# Nanobody designs against the ribosomal processing cysteine protease Prp from Eubacteriales

Target sequence: MTQITELYRDNELIGFRVGGHANYSIPGRDIVCAAISALTINTINSIGELSDAEMEIQEGLNGNIQYCVVSKPDIITHTLLKAALIGYKNIAEQYPENVSIVERR

Starting nanobody, numbered sequentially along the chain: QVQLQESGGGLVQAGGSLRLSCAVSGIKLSYYYLYWYRQAPGKQRELVAIINQSGETKYADSAKGRFTISRDNTKNTVYLQMDNLKPEDTAVYYCNARILIQGYWGQGTQVTVSS

Here is the predicted structure of the unmutated complex.
């Protein structure tokens, strides 16, 4: 099961941790992992191209990744992160046995 | 368009040094894992060095102690400093940038080490 954790600083969404990619033998996992990866990559690149935000990105084995805005959030980065959350939630709704979303405060 | 362009290759005597550069446009290099690979004639492409998004490095056994990968985020450029070069280091050297399933390759730069 892929777990998507919302990351907050001062009650503001600043990023995500995408983990649990190492869960094996789940049917349909490759399609769901590809969708999450594409959304994650687009979000990171969009923040980099459309904003001056500084990001901390940590990539582990098997497609595990954490990305966070470490600078002061602005409206562009906040909007792009909320768009990513909408996309993650839509994937989790369609694949509830493969994806869960966890809020971390 | 994302573009990776290697430079700094050439002919050098054994024991010498070279510094390879890979200039990158179209992406923020700091968001990507960065790799140097090399391919000698008739051999498969092999990993030489890695630098991750946090600046942590790893090296192939053949490169440890002699090669140093680094980057300059202000120039959007990754480097490979190669010291104490040996004839066995003769190859085309490629830079590669990757995040998750997305990756980009340069065209390569020739390094030739004479004995």
């Amino acid at each position: 099961m892929t777990q998507i954790t919302e990351l907050y600083r001062d009650n503001e969404l600043i990023g995500f941790r995408v983990g649990g990619h190492a869960n094996y033998s789940i049917p349909g996992r490759d399609i769901v992992c590809a969708a999450i990866s594409a959304l994650t990559i687009n979000t990171i690149n969009s923040i980099g191209e459309l904003s001056d935000a500084e990001m901390e990105i940590q990539e582990g084995l098997n497609g595990n990744i954490q990305y966070c805005v470490v600078s002061k959030p602005d409206i562009i980065t906040h909007t792009l992160l909320k768009a990513a959350l909408i996309g993650y939630k839509n994937i989790a709704e369609q694949y509830p046995e493969n994806v869960s979303i966890v809020e971390r405060r | 368009q994302v573009q990776l362009q290697e430079s700094g290759g050439g002919l050098v005597q054994a024991g010498g040094s070279l510094r390879l550069s890979c200039a990158v446009s179209g992406i923020k290099l700091s968001y990507y894992y960065l790799y140097w690979y090399r391919q000698a004639p008739g051999k498969q492409r092999e990993l030489v060095a890695i630098i991750n998004q946090s600046g942590e490095t790893k090296y192939a056994d053949s490169a440890k102690g002699r090669f140093t990968i680094s980057r300059d985020n202000t120039k959007n450029t990754v480097y490979l400093q190669m010291d104490n070069l040996k004839p066995e280091d003769t190859a085309v050297y490629y830079c590669n940038a990757r995040i998750l399933i997305q990756g980009y390759w340069g065209q390569g730069t020739q390094v030739t080490v004479s004995s």

All structures and binding changes here are computational predictions, unconfirmed by measurement.

## 1. Q53K

Binder Gln53, in CDR2, rests against target Ile57 and hydrogen bonds to Glu59 on the same strand. Lysine is predicted to impair binding severely, and no reliable complex emerges. Despite its charge complementing the glutamate, it may lack the amide's fit.

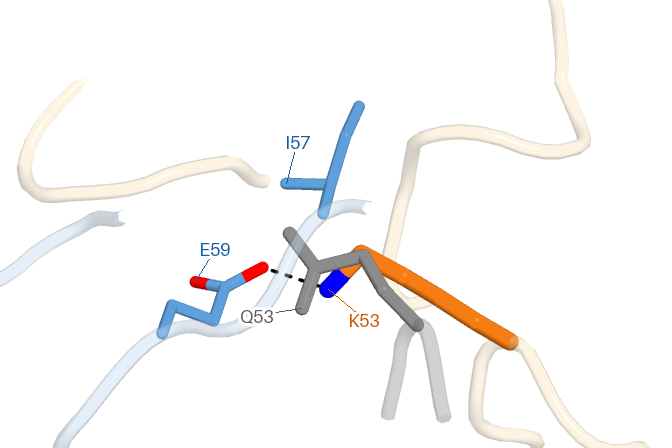
Q53K beside target Ile57 and Glu59, with the old side chain gray, the new one orange and target residues blue. These views use one predicted model apiece and draw its polar contacts as dashes; the text counts only contacts that most of the models share.

## 2. Q53H

Histidine replaces the same glutamine next to target Ile57 and Glu59. This too is predicted to impair binding greatly, leaving the binder's placement uncertain. A ring may be unable to reproduce glutamine's hydrogen-bond geometry.

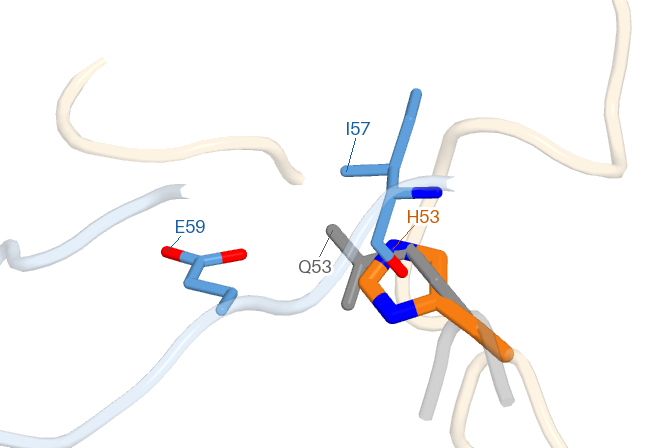
Q53H beside target Ile57 and Glu59.

## 3. K28L

In CDR1, binder Lys28 lies against Gly48 of a target helix. Leucine is predicted to impair binding sharply, with no dependable binding mode. The nearby target Glu49 and Ser51 may favor a long, polar side chain.

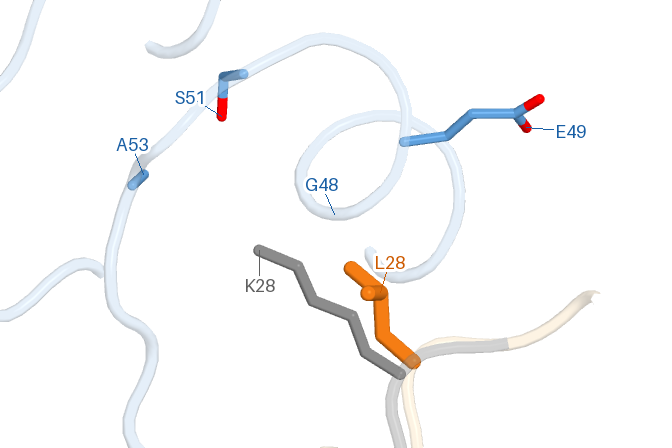
K28L overlaid on the earlier pose, near target Gly48, Glu49 and Ala53.

## 4. I101R

Binder Ile101, in CDR3, only grazes target Ile41. Arginine is predicted to improve binding, and this design becomes the running best. Arg101 brushes target Cys33 and Ala34, while binder Tyr33 loses a hydrogen bond to the target's Glu59 backbone and binder Leu100 loses its packing against that residue. These contacts do not explain the gain, though a charged side chain may suit this peripheral position.

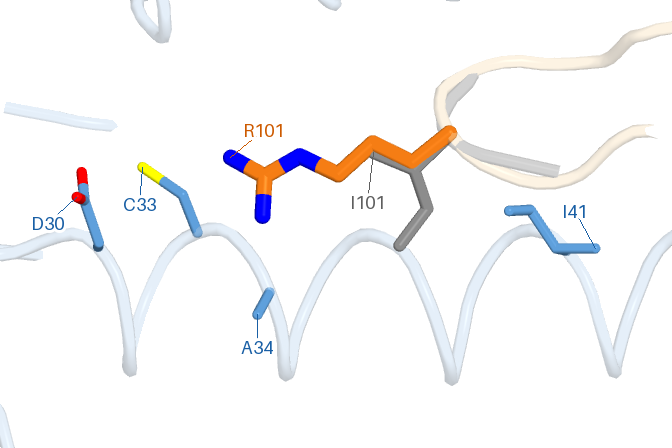
I101R near target Asp30, Cys33, Ala34 and Ile41.

## 5. L100R

Binder Leu100 sits among target Ser37, Thr40, Ile41, Gly63 and Ile65, and its backbone hydrogen bonds to target Glu59. With arginine, the design is predicted to impair binding severely and cannot be placed reliably. Burying a charge in this largely nonpolar pocket is probably costly.

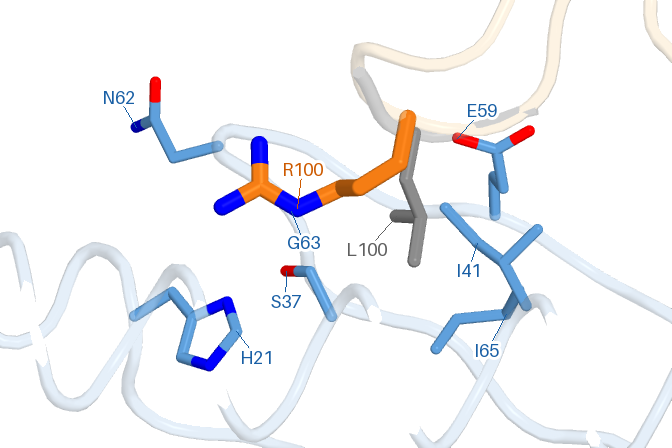
L100R overlaid on the earlier pose, among target Ser37, Ile41, Gly63 and Ile65.

## 6. K28H

In the running best, binder Lys28 touches target Gly48 and also hydrogen bonds to the target's Ala53 backbone. Histidine is predicted to impair binding greatly, and the complex becomes uncertain. Like leucine, it probably lacks lysine's reach and charged tip.

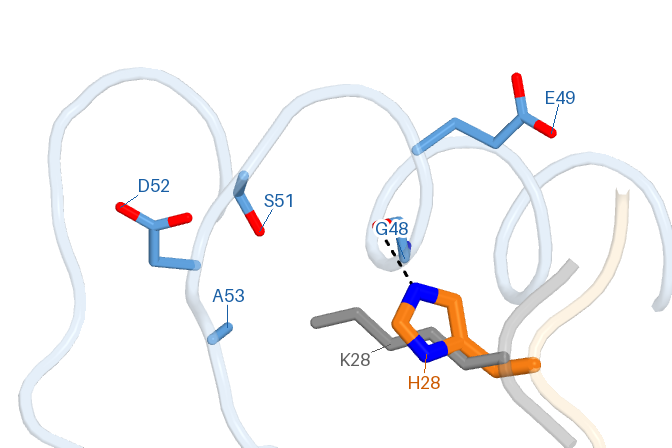
K28H near target Gly48, Asp52 and Ala53.

## 7. Y31R/Q53W/I99Y/R101H

Binder Tyr31 covers target Ile44, Gly48, Met55 and Ile57 and bonds to the Ala53 backbone. Binder Gln53 engages target Ile57 and Glu59, binder Ile99 meets target Ile41, Ile44 and Ile65, and binder Arg101 skims target Cys33 and Ala34. Together the mutations are predicted to impair binding severely, with no trustworthy pose. Bulkier side chains may crowd the interface, but no single mutation can be blamed.

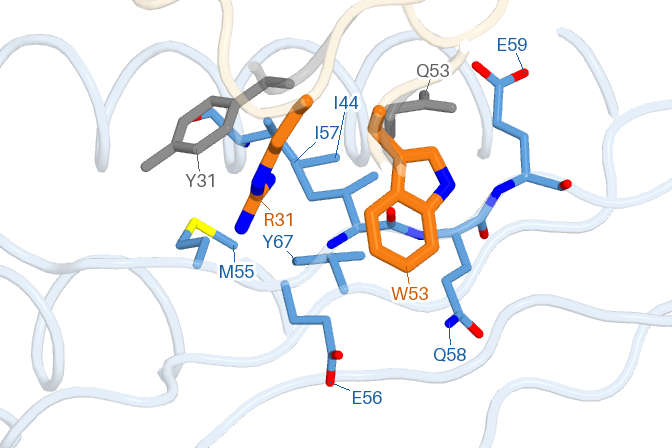
Y31R and Q53W overlaid on the earlier pose, near target Ile44, Met55, Ile57 and Glu59.

## 8. I99L

Binder Ile99, in CDR3, contacts target Ile41, Ile44 and Ile65. Its isomer leucine is predicted to improve binding and joins Arg101 in the running best. Leu99 keeps target Ile41 and Ile44 but leaves Ile65, and binder Leu100 regains contact with target Glu59. The shifted branch point may let the loop settle better against the helix.

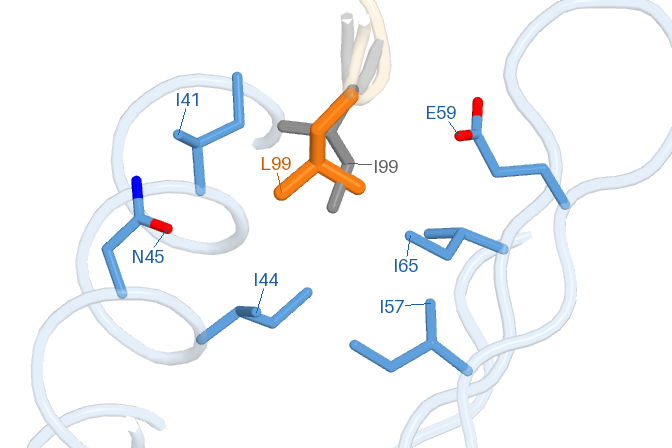
I99L among target Ile41, Ile44 and Ile65.

## 9. Y33I

Binder Tyr33, in CDR1, leans on target Glu59. Isoleucine is predicted to leave binding about the same and is not adopted here. It makes the same contact, so the ring appears dispensable.

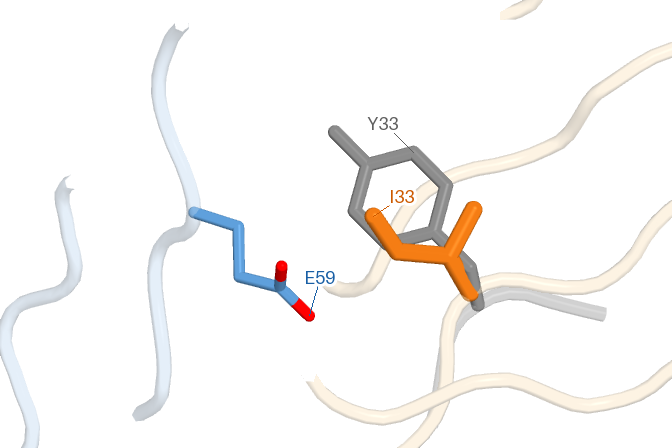
Y33I beside target Glu59.

## 10. Y31F

Binder Tyr31 now lies across target Ile44, Gly48, Met55 and Ile57 without a hydrogen bond. Predicted binding hardly changes with phenylalanine, and the running best stands. The ring covers the same patch, suggesting that the hydroxyl adds little.

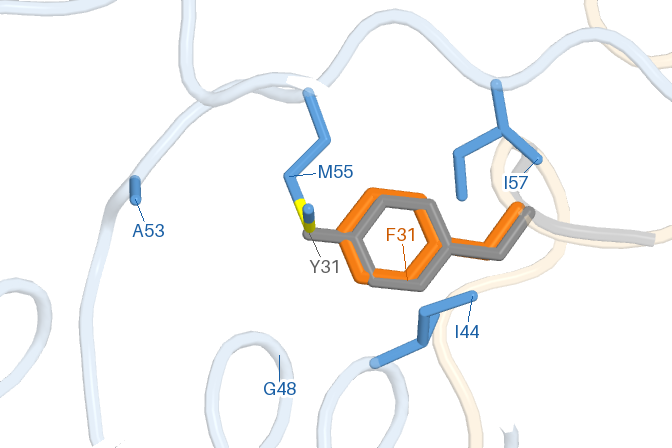
Y31F against target Ile44, Gly48, Met55 and Ile57.

## 11. Y31F/Y33I/T57I/G103E

Binder Tyr31 covers the patch around target Ile44 and Met55, and binder Tyr33 touches target Glu59. Binder Thr57 (CDR2) and Gly103 (CDR3) make no lasting target contact. The combination is predicted to improve binding, and all four mutations enter the running best. Phe31 and Ile33 keep the old contacts, while the binder's Ile57 and Glu103 gain none. Since Y31F and Y33I were each neutral, the benefit may come from the other mutations or from the combination; the contacts do not say which.

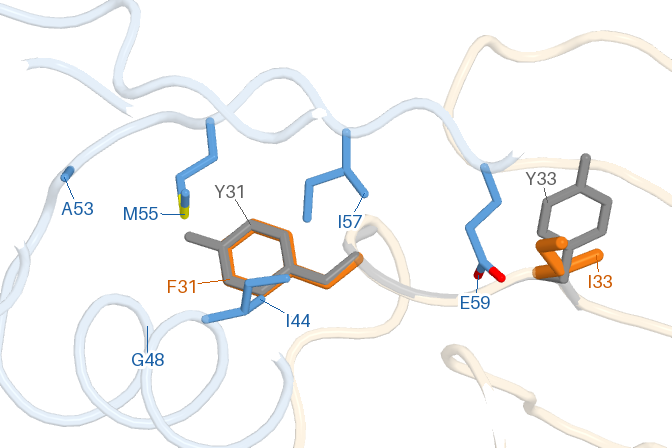
Y31F and Y33I near target Ile44, Met55, Ile57 and Glu59.

## 12. S54Y/R98L/L100Y/R101S

Binder Ser54 and Arg98 graze target Ile57 and Glu59, respectively. Binder Leu100 fills its pocket, and binder Arg101 now rests on target Ala34 and Ser37. This design is predicted to impair binding greatly. Tyr54 reaches target Gln58, Leu98 still grazes target Glu59, and Tyr100 adds a hydrogen bond to the target's Gly63 backbone. However, Ser101 makes only light contact and binder Leu99 loses target Ile41. CDR3 may be displaced, though the cause is not isolated.

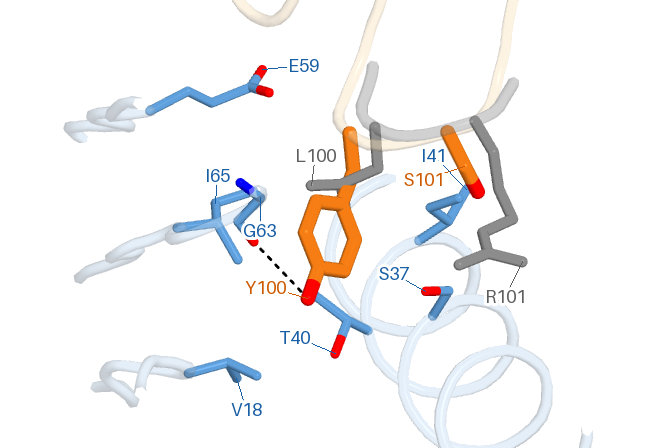
L100Y and R101S near target Ser37, Thr40, Ile41, Gly63 and Ile65.

## 13. Y32L

Binder Tyr32, in CDR1, hydrogen bonds to Asn45 on the target helix. Leucine is predicted to impair binding. It has no persistent target contact and no polar group, so the lost bond is the likely cost.

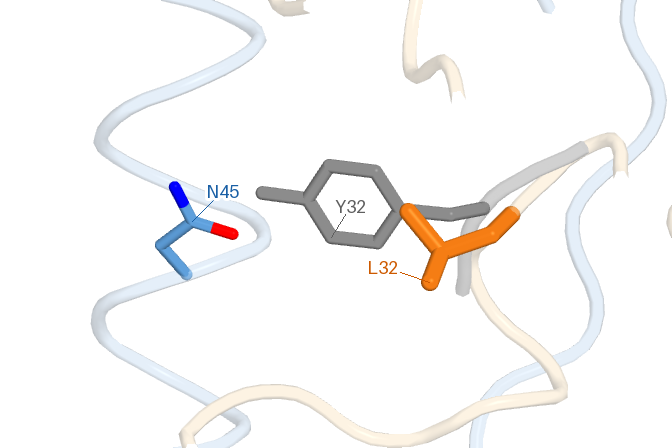
Y32L near target Asn45.

## 14. L100Q

Binder Leu100 contacts target Thr40, Ile41, Glu59, Gly63 and Ile65. Changing it to glutamine is predicted to impair binding. Gln100 adds hydrogen bonds to target Ser37, Glu59 and the Gly63 backbone, and the backbone of binder Arg101 also bonds to target Ser37. These apparently cannot repay the cost of burying an amide and losing the packing against target Thr40.

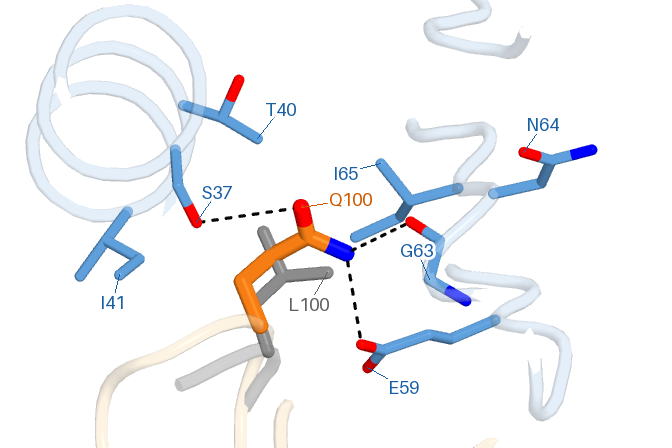
L100Q among target Ser37, Thr40, Ile41, Glu59, Gly63 and Ile65.

## 15. F31S

Binder Phe31 spans target Ile44, Gly48, Met55 and Ile57. Serine is predicted to leave binding roughly unchanged, and the running best keeps phenylalanine. Ser31 only skims target Ile44 and Ile57, while binder Leu100 picks up target Ser37. The ring seems to contribute less than its broad footprint suggests.

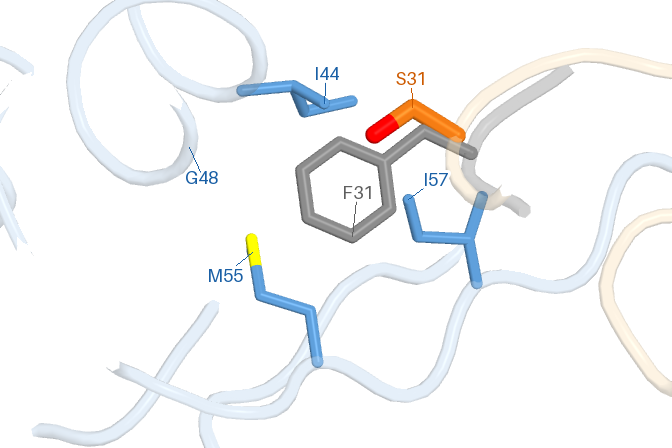
F31S beside target Ile44, Gly48, Met55 and Ile57.

## 16. S54G

Binder Ser54, in CDR2, lightly touches target Ile57. Glycine makes little difference to predicted binding and is not kept. The light contact persists, so the serine side chain probably matters little.

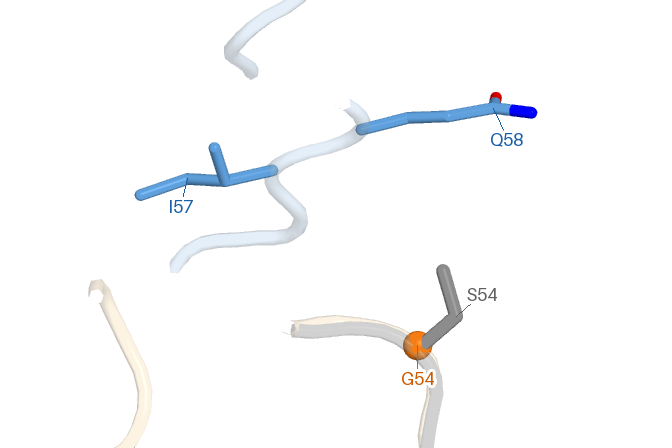
S54G near target Ile57 and Gln58.

## 17. L100K

Lysine replaces binder Leu100 in the pocket lined by target Thr40, Ile41 and Ile65. The mutation is predicted to impair binding severely, and no reliable complex is found. As with arginine, buried charge is the likely problem.

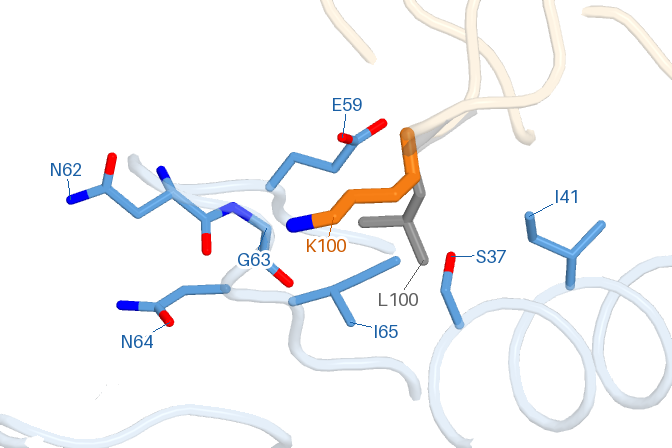
L100K overlaid on the earlier pose, among target Ile41, Glu59, Gly63 and Ile65.

## 18. L29A

Binder Leu29, in CDR1, makes no sustained contact with the target. Alanine is predicted to improve binding and is carried into the running best. It makes no contact either, so any effect is presumably indirect, perhaps through the shape of the loop bearing binder Lys28 and Tyr32.

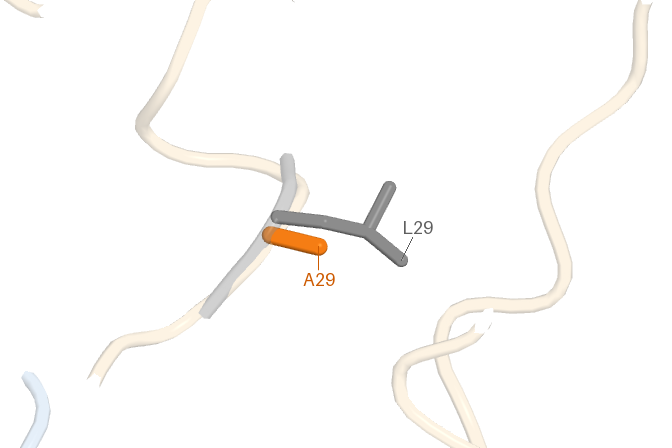
L29A, with no target residue close enough to be drawn.

## 19. I27L/F31L/Y32N/L100V

Binder Ile27 grazes target Asn45, to which binder Tyr32 hydrogen bonds. Binder Phe31 covers the patch around target Ile44, and binder Leu100 occupies its pocket. The set is predicted to impair binding. Leu27 and Asn32 lose touch with the target, Leu31 retains only target Ile44 and Ile57, and Val100 loses target Thr40 and Gly63. New contacts from binder Lys28 to the target's Gly48 backbone and from binder Arg101 to target Ser37 evidently do not compensate. The lost Asn45 bond and an underfilled pocket are plausible causes, but cannot be separated.

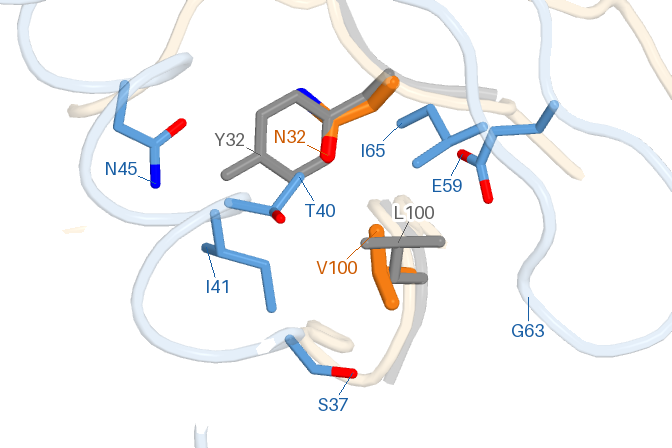
L100V and Y32N near target Thr40, Ile41, Asn45 and Ile65.

## The final design and what the predictions favor

Design 18 is the best overall, carrying L29A/Y31F/Y33I/T57I/I99L/I101R/G103E. It is predicted to improve binding greatly over the start, with a confidently modelled interface.

Final sequence: QVQLQESGGGLVQAGGSLRLSCAVSGIKASFYILYWYRQAPGKQRELVAIINQSGEIKYADSAKGRFTISRDNTKNTVYLQMDNLKPEDTAVYYCNARLLRQEYWGQGTQVTVSS

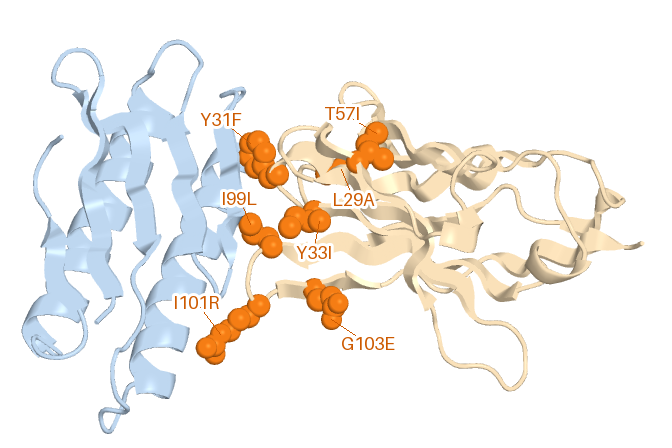
The final complex, with the target pale blue, the binder pale orange and side chains that differ from the start as orange spheres.

The predictions favor a hydrophobic CDR3 tip surrounded by specific polar contacts. Binder Leu99 lies on target Ile41 and Ile44, while binder Leu100 fills the pocket at target Thr40, Ile41, Gly63 and Ile65 and bonds through its backbone to Glu59. Around them, the favored binder residues are Gln53 for its hydrogen bond to target Glu59, Tyr32 for target Asn45, and Lys28 for target Gly48 and the Ala53 backbone. Binder Gln102 also bonds to target Asn45 and touches Ile41, but was never varied.

Binder positions 31, 33 and 54 tolerate smaller side chains, and the predictions prefer arginine at 101 and alanine at 29. They argue against charged or polar residues at binder position 100, even when these add hydrogen bonds, and against replacing binder Lys28, Tyr32 or Gln53.